A Nanobody at the Surface of CutA

Consider a proline in a loop, its side chain closed into a small, nonpolar ring. It sits beside a histidine and an asparagine, close to a stretch of helix, and together they form our site. The target is CutA, a divalent-cation tolerance protein from Hyphomicrobiales, and the binder is a nanobody. Every structure and binding effect we discuss is computed, and nothing has been measured.

Here is the target: MELMQDESPDRLVCVQVTYADAKLARAVAKEIVEKRLAACVHQVRISSTYVWEGKVEEEAEHLLTAKTTMLRARDLETFIRANHPYDEPEFLVLPADAASEGYAKWVRESVA

And here is the starting nanobody, numbered sequentially rather than by an antibody scheme: EVQLVESGGGLVQAGGSLRLSCVASGINVSKSNMAWYRQPPGNERDWVATILPGNTLYADSVKGRFTVSRDNAKNTLYLQMNSLEPEDTATYYCWDFGRKIWGQGTLVTVSS

Predicted structure:
Amino acid sequence: MELMQDESPDRLVCVQVTYADAKLARAVAKEIVEKRLAACVHQVRISSTYVWEGKVEEEAEHLLTAKTTMLRARDLETFIRANHPYDEPEFLVLPADAASEGYAKWVRESVA
Amino acid sequence: EVQLVESGGGLVQAGGSLRLSCVASGINVSKSNMAWYRQPPGNERDWVATILPGNTLYADSVKGRFTVSRDNAKNTLYLQMNSLEPEDTATYYCWDFGRKIWGQGTLVTVSS
Repeated sequence: MELMQDESPDRLVCVQVTYADAKLARAVAKEIVEKRLAACVHQVRISSTYVWEGKVEEEAEHLLTAKTTMLRARDLETFIRANHPYDEPEFLVLPADAASEGYAKWVRESVA
Repeated sequence: EVQLVESGGGLVQAGGSLRLSCVASGINVSKSNMAWYRQPPGNERDWVATILPGNTLYADSVKGRFTVSRDNAKNTLYLQMNSLEPEDTATYYCWDFGRKIWGQGTLVTVSS
């Protein structure tokens, strides 16, 4: 198990972003991996509940979770802002406190 | 008032080509995030392609055969469809993400 330093550009992170369309989300996920912006992107169908214009709304959405490094998350944000139909898309960076050594090595090599 | 009006649908033989148009009013196509969707008979709407300022994304089923483009002078979004297959038969809709509006659709029928 590798414990990760807060300030390291090589620290592993998960990046979360959502899309309304399953196939659009899949197309974006493929580009993220092809451009080496993430080692892996998971796609999960979710139900989102939120308040919009005074009402509680429920929507089916698709959550992408990208496994990458802190440094590449900056490039990924730039890519997502250019490749998302919303002006202010959900974009959340969740740093890992630790990861297995083999997995961390694989993620870093995949986005190098 | 914002309107999207699709046209250019019709009957075409398999292997043929067709160009659809989406004429917009009340929005600027050159600066809008827009998409093409299609609804096959008896099925739900299905994502075809999304055009963004810096990129265009395509569903796997149409990649390499369909091309989205804009004509800024005519405020029009195009869908060029080549190598058409019977499975492409559907009502085609354009969609504007910013205003969340659909056009009325244009029917494309591909005969074998």

At the outset, the nanobody's Asn33 in CDR1 and Phe97 in CDR3 meet that proline, the target's Pro85. From CDR2, Leu52 and Asn55 reach the target's Asn83, while Leu57 lies against its helix. Framework residues cover the rest, around the target's Asp21 to Lys30. Each round mutates the nanobody, building on the best design so far and being compared with it.

Round 1. We begin with p.Asn33Trp/p.Leu57Tyr, and predicted binding is greatly reduced. Asn33 originally hydrogen-bonds to the backbone of the target's Pro85, and Leu57 rests against the target's Leu24 and Glu31. The variant cannot be placed reliably, so we have no new contacts to read. Two bulky rings may be too much for these positions.

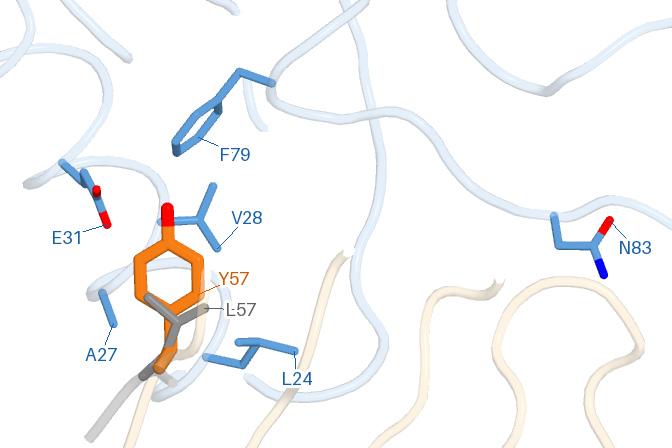
Here p.Leu57Tyr appears near the target's Leu24, Val28 and Glu31, with the old side chain gray, the new one orange and target residues blue. In every panel, a dashed line is a polar contact in that particular model; the text counts only contacts that most of the models share.

Round 2. With p.Asn33Lys/p.Asn55Tyr, predicted affinity is lower. Both mutations remove a compact hydrogen-bonding amide, one facing the target's Pro85 and the other its Glu31 and Asn83. The new binding arrangement is uncertain, and we cannot say which replacement costs more.

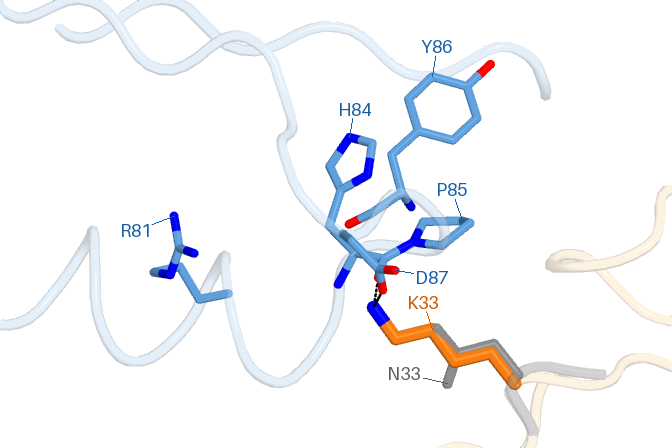
We see p.Asn33Lys with the target's His84, Pro85 and Asp87.

Round 3. The pair p.Leu52Gln/p.Leu57Phe is predicted to be severely damaging. A polar amide replaces the leucine touching the target's Asn83, and a rigid ring replaces the leucine against its helix. Either could spoil the fit, but there is no dependable model of the complex to tell us.

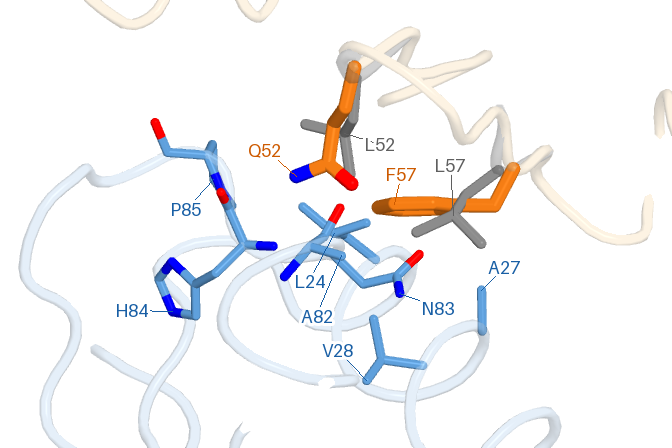
The variant p.Leu52Gln/p.Leu57Phe is laid onto the earlier design's pose, by the target's Leu24, Val28 and Asn83.

Round 4. Next comes p.Leu52Phe/p.Pro53Lys, which is expected to be a much stronger binder. Where Leu52 reaches only the target's Asn83, Phe52 spreads across Asn83, His84 and Pro85. The nanobody's Asn33 adds a hydrogen bond to the target's His84 backbone, and its Leu57 now reaches the target's Val28. A broad, flat ring plausibly suits this loop. Position 53 makes no lasting contact either way, though losing proline could reshape CDR2, so credit stays with the pair. We carry both forward.

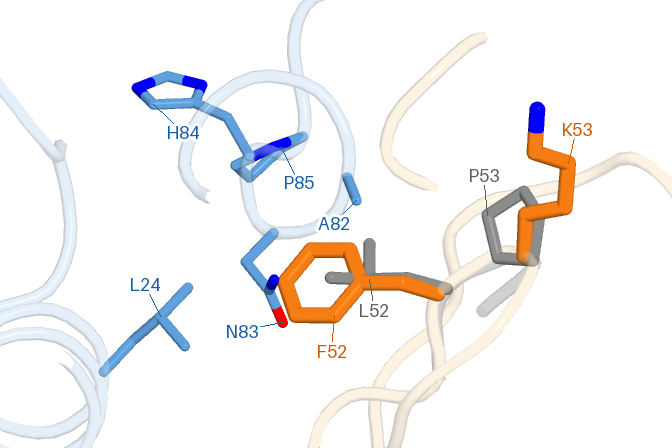
This view shows p.Leu52Phe/p.Pro53Lys with the target's Asn83, His84 and Pro85.

Round 5. For p.Asn33Met/p.Phe52His, predicted affinity is far lower. Met33 lies along the target's Asn83 to Pro85, but its side chain cannot replace asparagine's hydrogen bonds to the backbone. The smaller, more polar His52 shifts to the target's Ala82. The nanobody also loses its Asn55 bond to Asn83 and its Leu57 contact with Val28, and a new salt bridge from its Lys63 to the target's Glu31 apparently does not compensate.

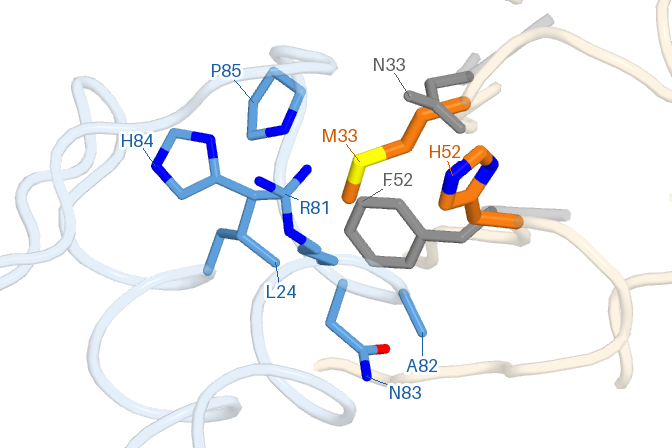
The mutations p.Asn33Met/p.Phe52His appear beside the target's Ala82 through Pro85.

Round 6. Trying p.Asn33Tyr/p.Phe52Val gives what is expected to be a much weaker binder. Tyr33 gives up the backbone bonds, extends along the target's Pro85, Tyr86 and Asp87, and hydrogen-bonds to Asp87. The short Val52 keeps the target's Asn83 and His84 but misses Pro85. The nanobody's Lys53 and Asn55 find target backbone at Arg81 and Ala82, while Asn55 releases Asn83. Notice that new hydrogen bonds need not mean a better design.

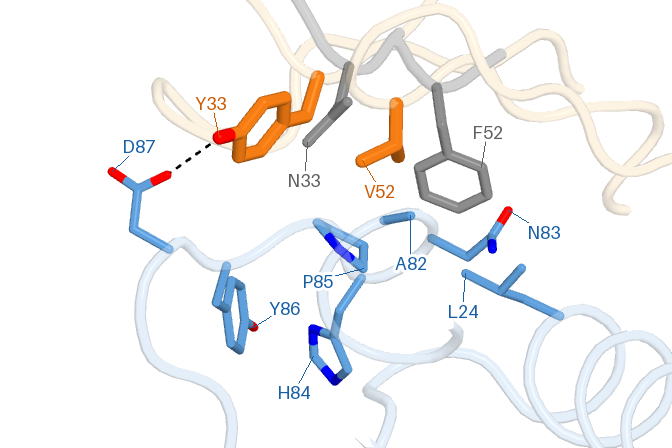
Here is p.Asn33Tyr/p.Phe52Val, with the target's Asn83 through Asp87.

Round 7. The combination p.Asn33Arg/p.Phe52Tyr is predicted to be damaging. Arg33 keeps a bond to the target's His84 backbone and forms a salt bridge with its Asp87. Yet Tyr52, only a hydroxyl larger than phenylalanine, leaves the target's Asn83 to Pro85 for Ala82. The nanobody's Tyr37 and Asn55 lose their bonds to the target's Asp21 and Asn83, suggesting that the whole interface shifts.

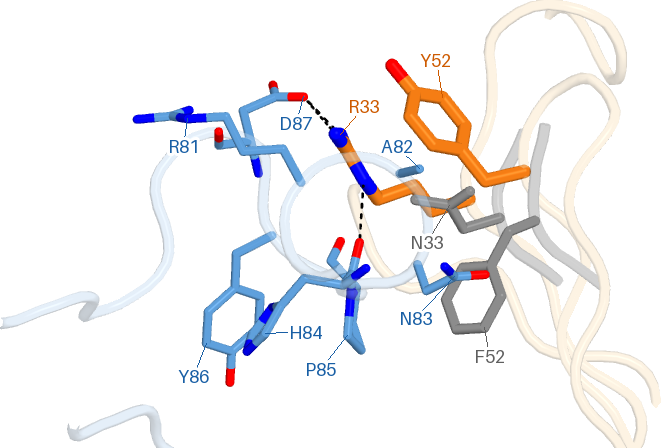
We see p.Asn33Arg/p.Phe52Tyr near the target's Ala82, His84 and Asp87.

Round 8. Predicted binding is sharply reduced by p.Thr50Met/p.Phe52His. In CDR2, Thr50 only grazes the target's Leu24, whereas the longer Met50 settles against Leu24 and Asn83. His52 trades phenylalanine's broad coverage for a hydrogen bond to the target's Ala82 backbone. As in round 5, the nanobody's Asn55 bond to Asn83 and Leu57 contact with Val28 disappear, which casts suspicion on the shared histidine.

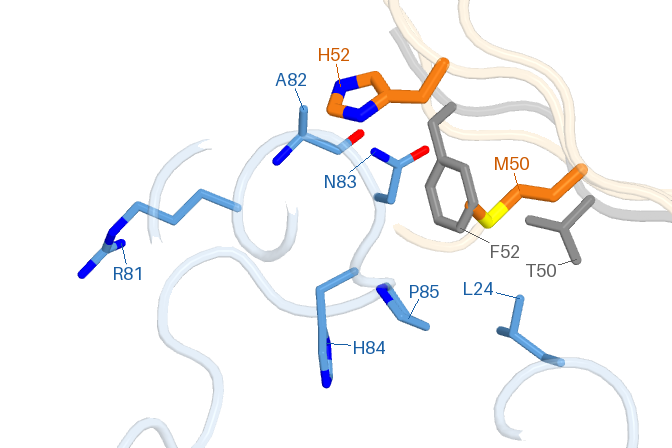
The pair p.Thr50Met/p.Phe52His is drawn with the target's Leu24, Ala82 and Asn83.

Round 9. With p.Phe52Gly/p.Leu57Pro, we get a far lower predicted affinity. Glycine removes the ring covering the target's loop, and proline constrains the backbone where leucine meets the target's Leu24, Val28 and Glu31. No trustworthy pose emerges, so lost nonpolar surface and a distorted CDR2 are both only plausible explanations.

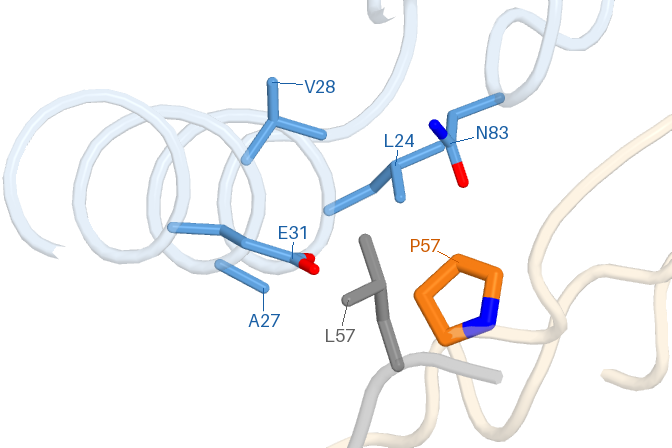
This close-up shows p.Leu57Pro by the target's Leu24, Val28 and Glu31.

Round 10. The mutations p.Phe52Met/p.Phe97Leu are predicted to be highly damaging. Met52 still contacts the target's Asn83 and His84 but no longer Pro85, while Leu97 touches Pro85 as Phe97 does. Both replacements stay hydrophobic, so greasiness alone seems insufficient. Aromatic faces often pair well with proline, and here we remove both.

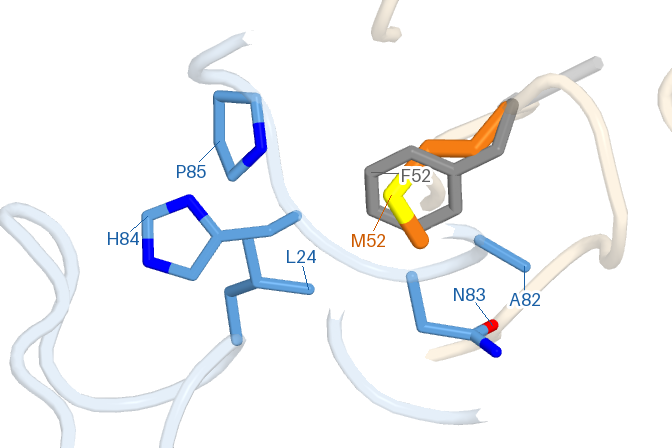
Here p.Phe52Met sits near the target's Asn83, His84 and Pro85.

Round 11. The variant p.Phe52Thr/p.Asn55Tyr is expected to be a far weaker binder. Thr52 bonds to the target's Ala82 backbone and touches Asn83, leaving His84 and Pro85 behind. Tyr55 swaps the hydrogen bond with the target's Asn83 for one with Lys35, and leans against Lys35, Phe79 and Asn83. The nanobody's Leu57 also loses the target's Val28. The extra reach apparently does not repay these losses.

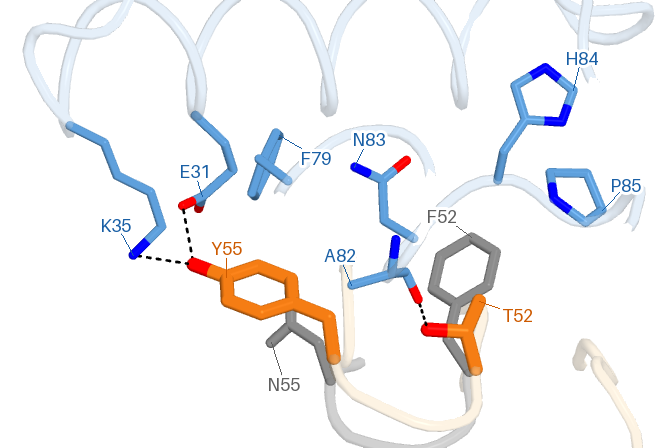
We see p.Phe52Thr/p.Asn55Tyr among the target's Lys35, Phe79, Ala82 and Asn83.

Round 12. With p.Met34Leu/p.Asn55Ser/p.Phe97Tyr, predicted binding is improved. Ser55 preserves the hydrogen bond to the target's Asn83 using a smaller side chain, and Tyr97 keeps an aromatic ring against the target's Pro85. Position 34, in CDR1, has no persistent target contact before or after. The chemistry is conserved, but no new contact explains the gain. All three mutations join the best design so far.

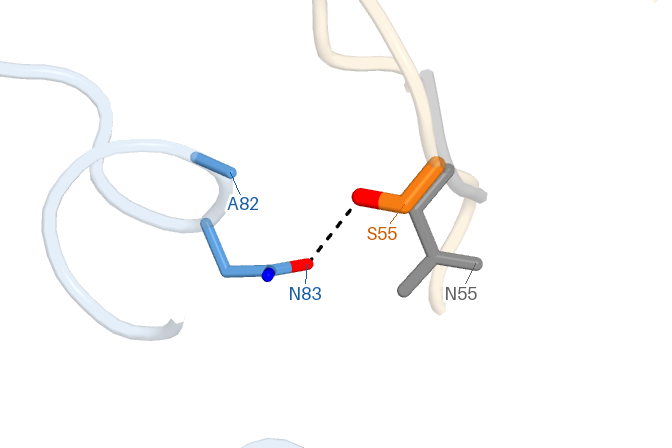
The mutation p.Asn55Ser is shown with the target's Ala82 and Asn83.

Round 13. For p.Leu57Glu/p.Tyr58Ser, predicted affinity is much lower. Glu57 retains the target's Leu24, loses Val28, and brings its negative charge close to the target's Glu31. Repulsion and lost hydrophobic contact are likely costs. Position 58, also in CDR2, only brushes the target's Ala27 with either side chain, although removing its ring could matter within the nanobody.

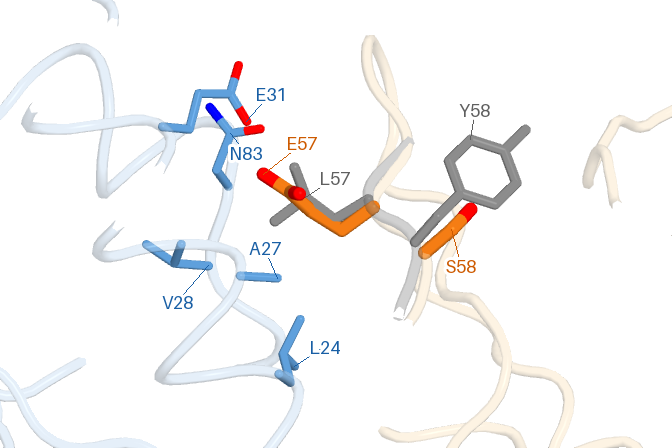
This view places p.Leu57Glu/p.Tyr58Ser by the target's Leu24, Ala27 and Glu31.

Round 14. The triple p.Phe52Leu/p.Tyr58Val/p.Tyr97Leu is predicted to be very damaging. It removes both rings contacting the target's Pro85, along with the ring near its Ala27. Where this variant would sit remains unclear, but the result echoes round 10, where positions 52 and 97 also lose their aromatic character.

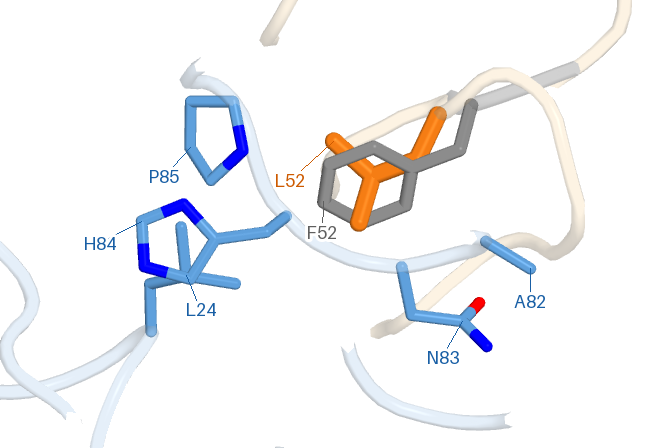
Here is p.Phe52Leu beside the target's Asn83, His84 and Pro85.

Round 15. Predicted binding is strongly reduced with p.Ser55Gln/p.Leu57Gln. The longer Gln55 loses serine's hydrogen bond and only skims the target's Ala82 and Asn83. Gln57 keeps the target's Leu24 and Val28 and adds hydrogen bonds to Glu31 and Asn83. That looks attractive, but burying a polar amide against nonpolar side chains may cost more than those bonds return.

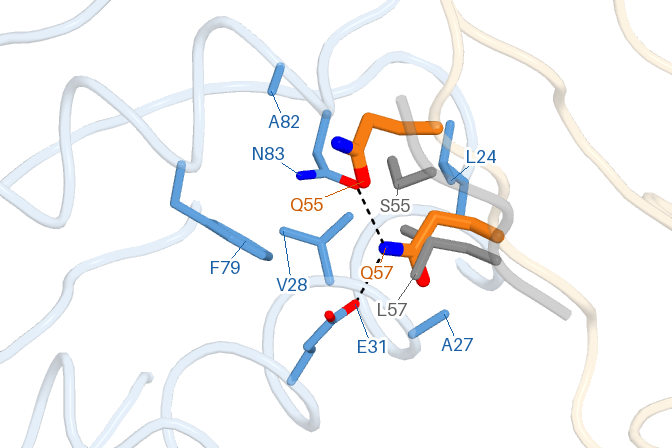
We see p.Ser55Gln/p.Leu57Gln with the target's Leu24, Val28, Glu31 and Asn83.

Round 16. Introducing p.Leu57Trp/p.Tyr97Ile yields what is expected to be a much weaker binder. A very large ring replaces leucine against the target's helix, and a branched chain replaces the ring at its Pro85. As with tyrosine and phenylalanine at position 57, the binding arrangement is unresolved. Crowding is a reasonable guess, though each case includes a second mutation.

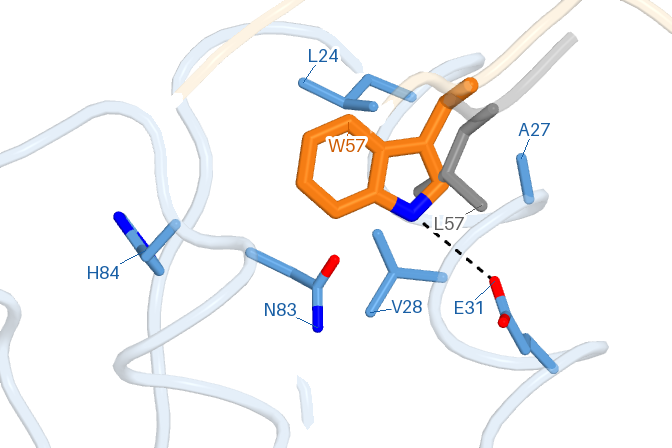
The mutation p.Leu57Trp appears near the target's Leu24, Val28 and Glu31.

Round 17. The pair p.Gly54Glu/p.Gly98Lys is predicted to be advantageous. Neither position, in CDR2 and CDR3 respectively, touches the target consistently before or after, so contacts do not explain this. Replacing flexible glycines might steady the loops, but that is conjecture. We keep both.

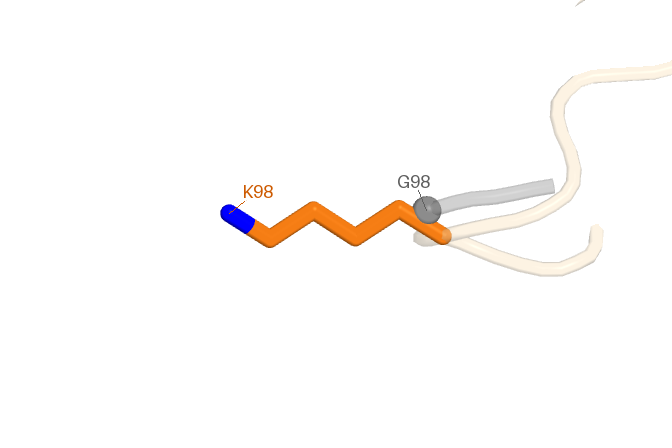
Here p.Gly98Lys is shown with no target residue close enough to be drawn.

That gives us the best design overall, combining rounds 4, 12 and 17. Its interface is modelled with confidence, and it is expected to be a much stronger binder than the starting nanobody.

Its sequence is: EVQLVESGGGLVQAGGSLRLSCVASGINVSKSNLAWYRQPPGNERDWVATIFKESTLYADSVKGRFTVSRDNAKNTLYLQMNSLEPEDTATYYCWDYKRKIWGQGTLVTVSS

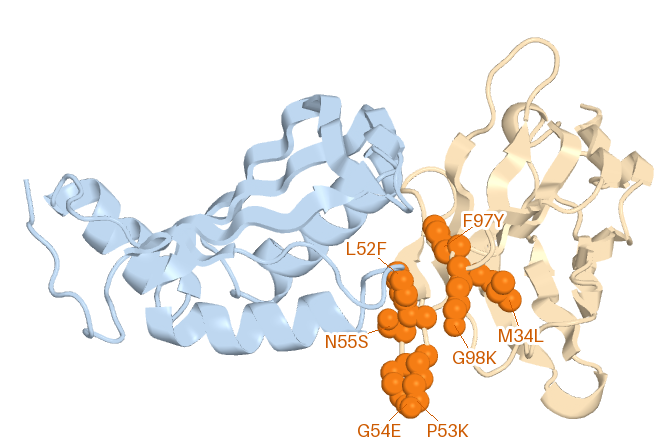
The whole final complex shows the target in pale blue, the nanobody in pale orange and side chains that differ from the start as orange spheres.

So what does this target want? Remembering that no mutation is tested alone, the predictions favor aromatic cover for its Asn83 to Pro85 loop, with phenylalanine at nanobody position 52 and tyrosine or phenylalanine at 97. They favor compact hydrogen-bonding partners alongside: Asn33 for the target's Pro85 backbone, and serine or asparagine at 55 for its Asn83. Against the target's Leu24, Val28 and Glu31, they favor leucine at 57.

The nanobody's framework, never mutated at these contacts, completes the modelled interface. Its Trp47 lies across the target's Asp21, Lys23, Leu24 and Ala27, its Tyr37 hydrogen-bonds to the target's Asp21, and its Asp46 and Asp60 pair with the target's Lys23 and Lys30.

The predictions argue against longer side chains at nanobody positions 33 and 55, smaller or more polar ones at 52, and aliphatic ones at 97. At 57, they disfavor aromatic rings, proline and polar groups, including an acid beside the target's Glu31. Above all, they favor keeping this fit over trading it for extra hydrogen bonds or salt bridges.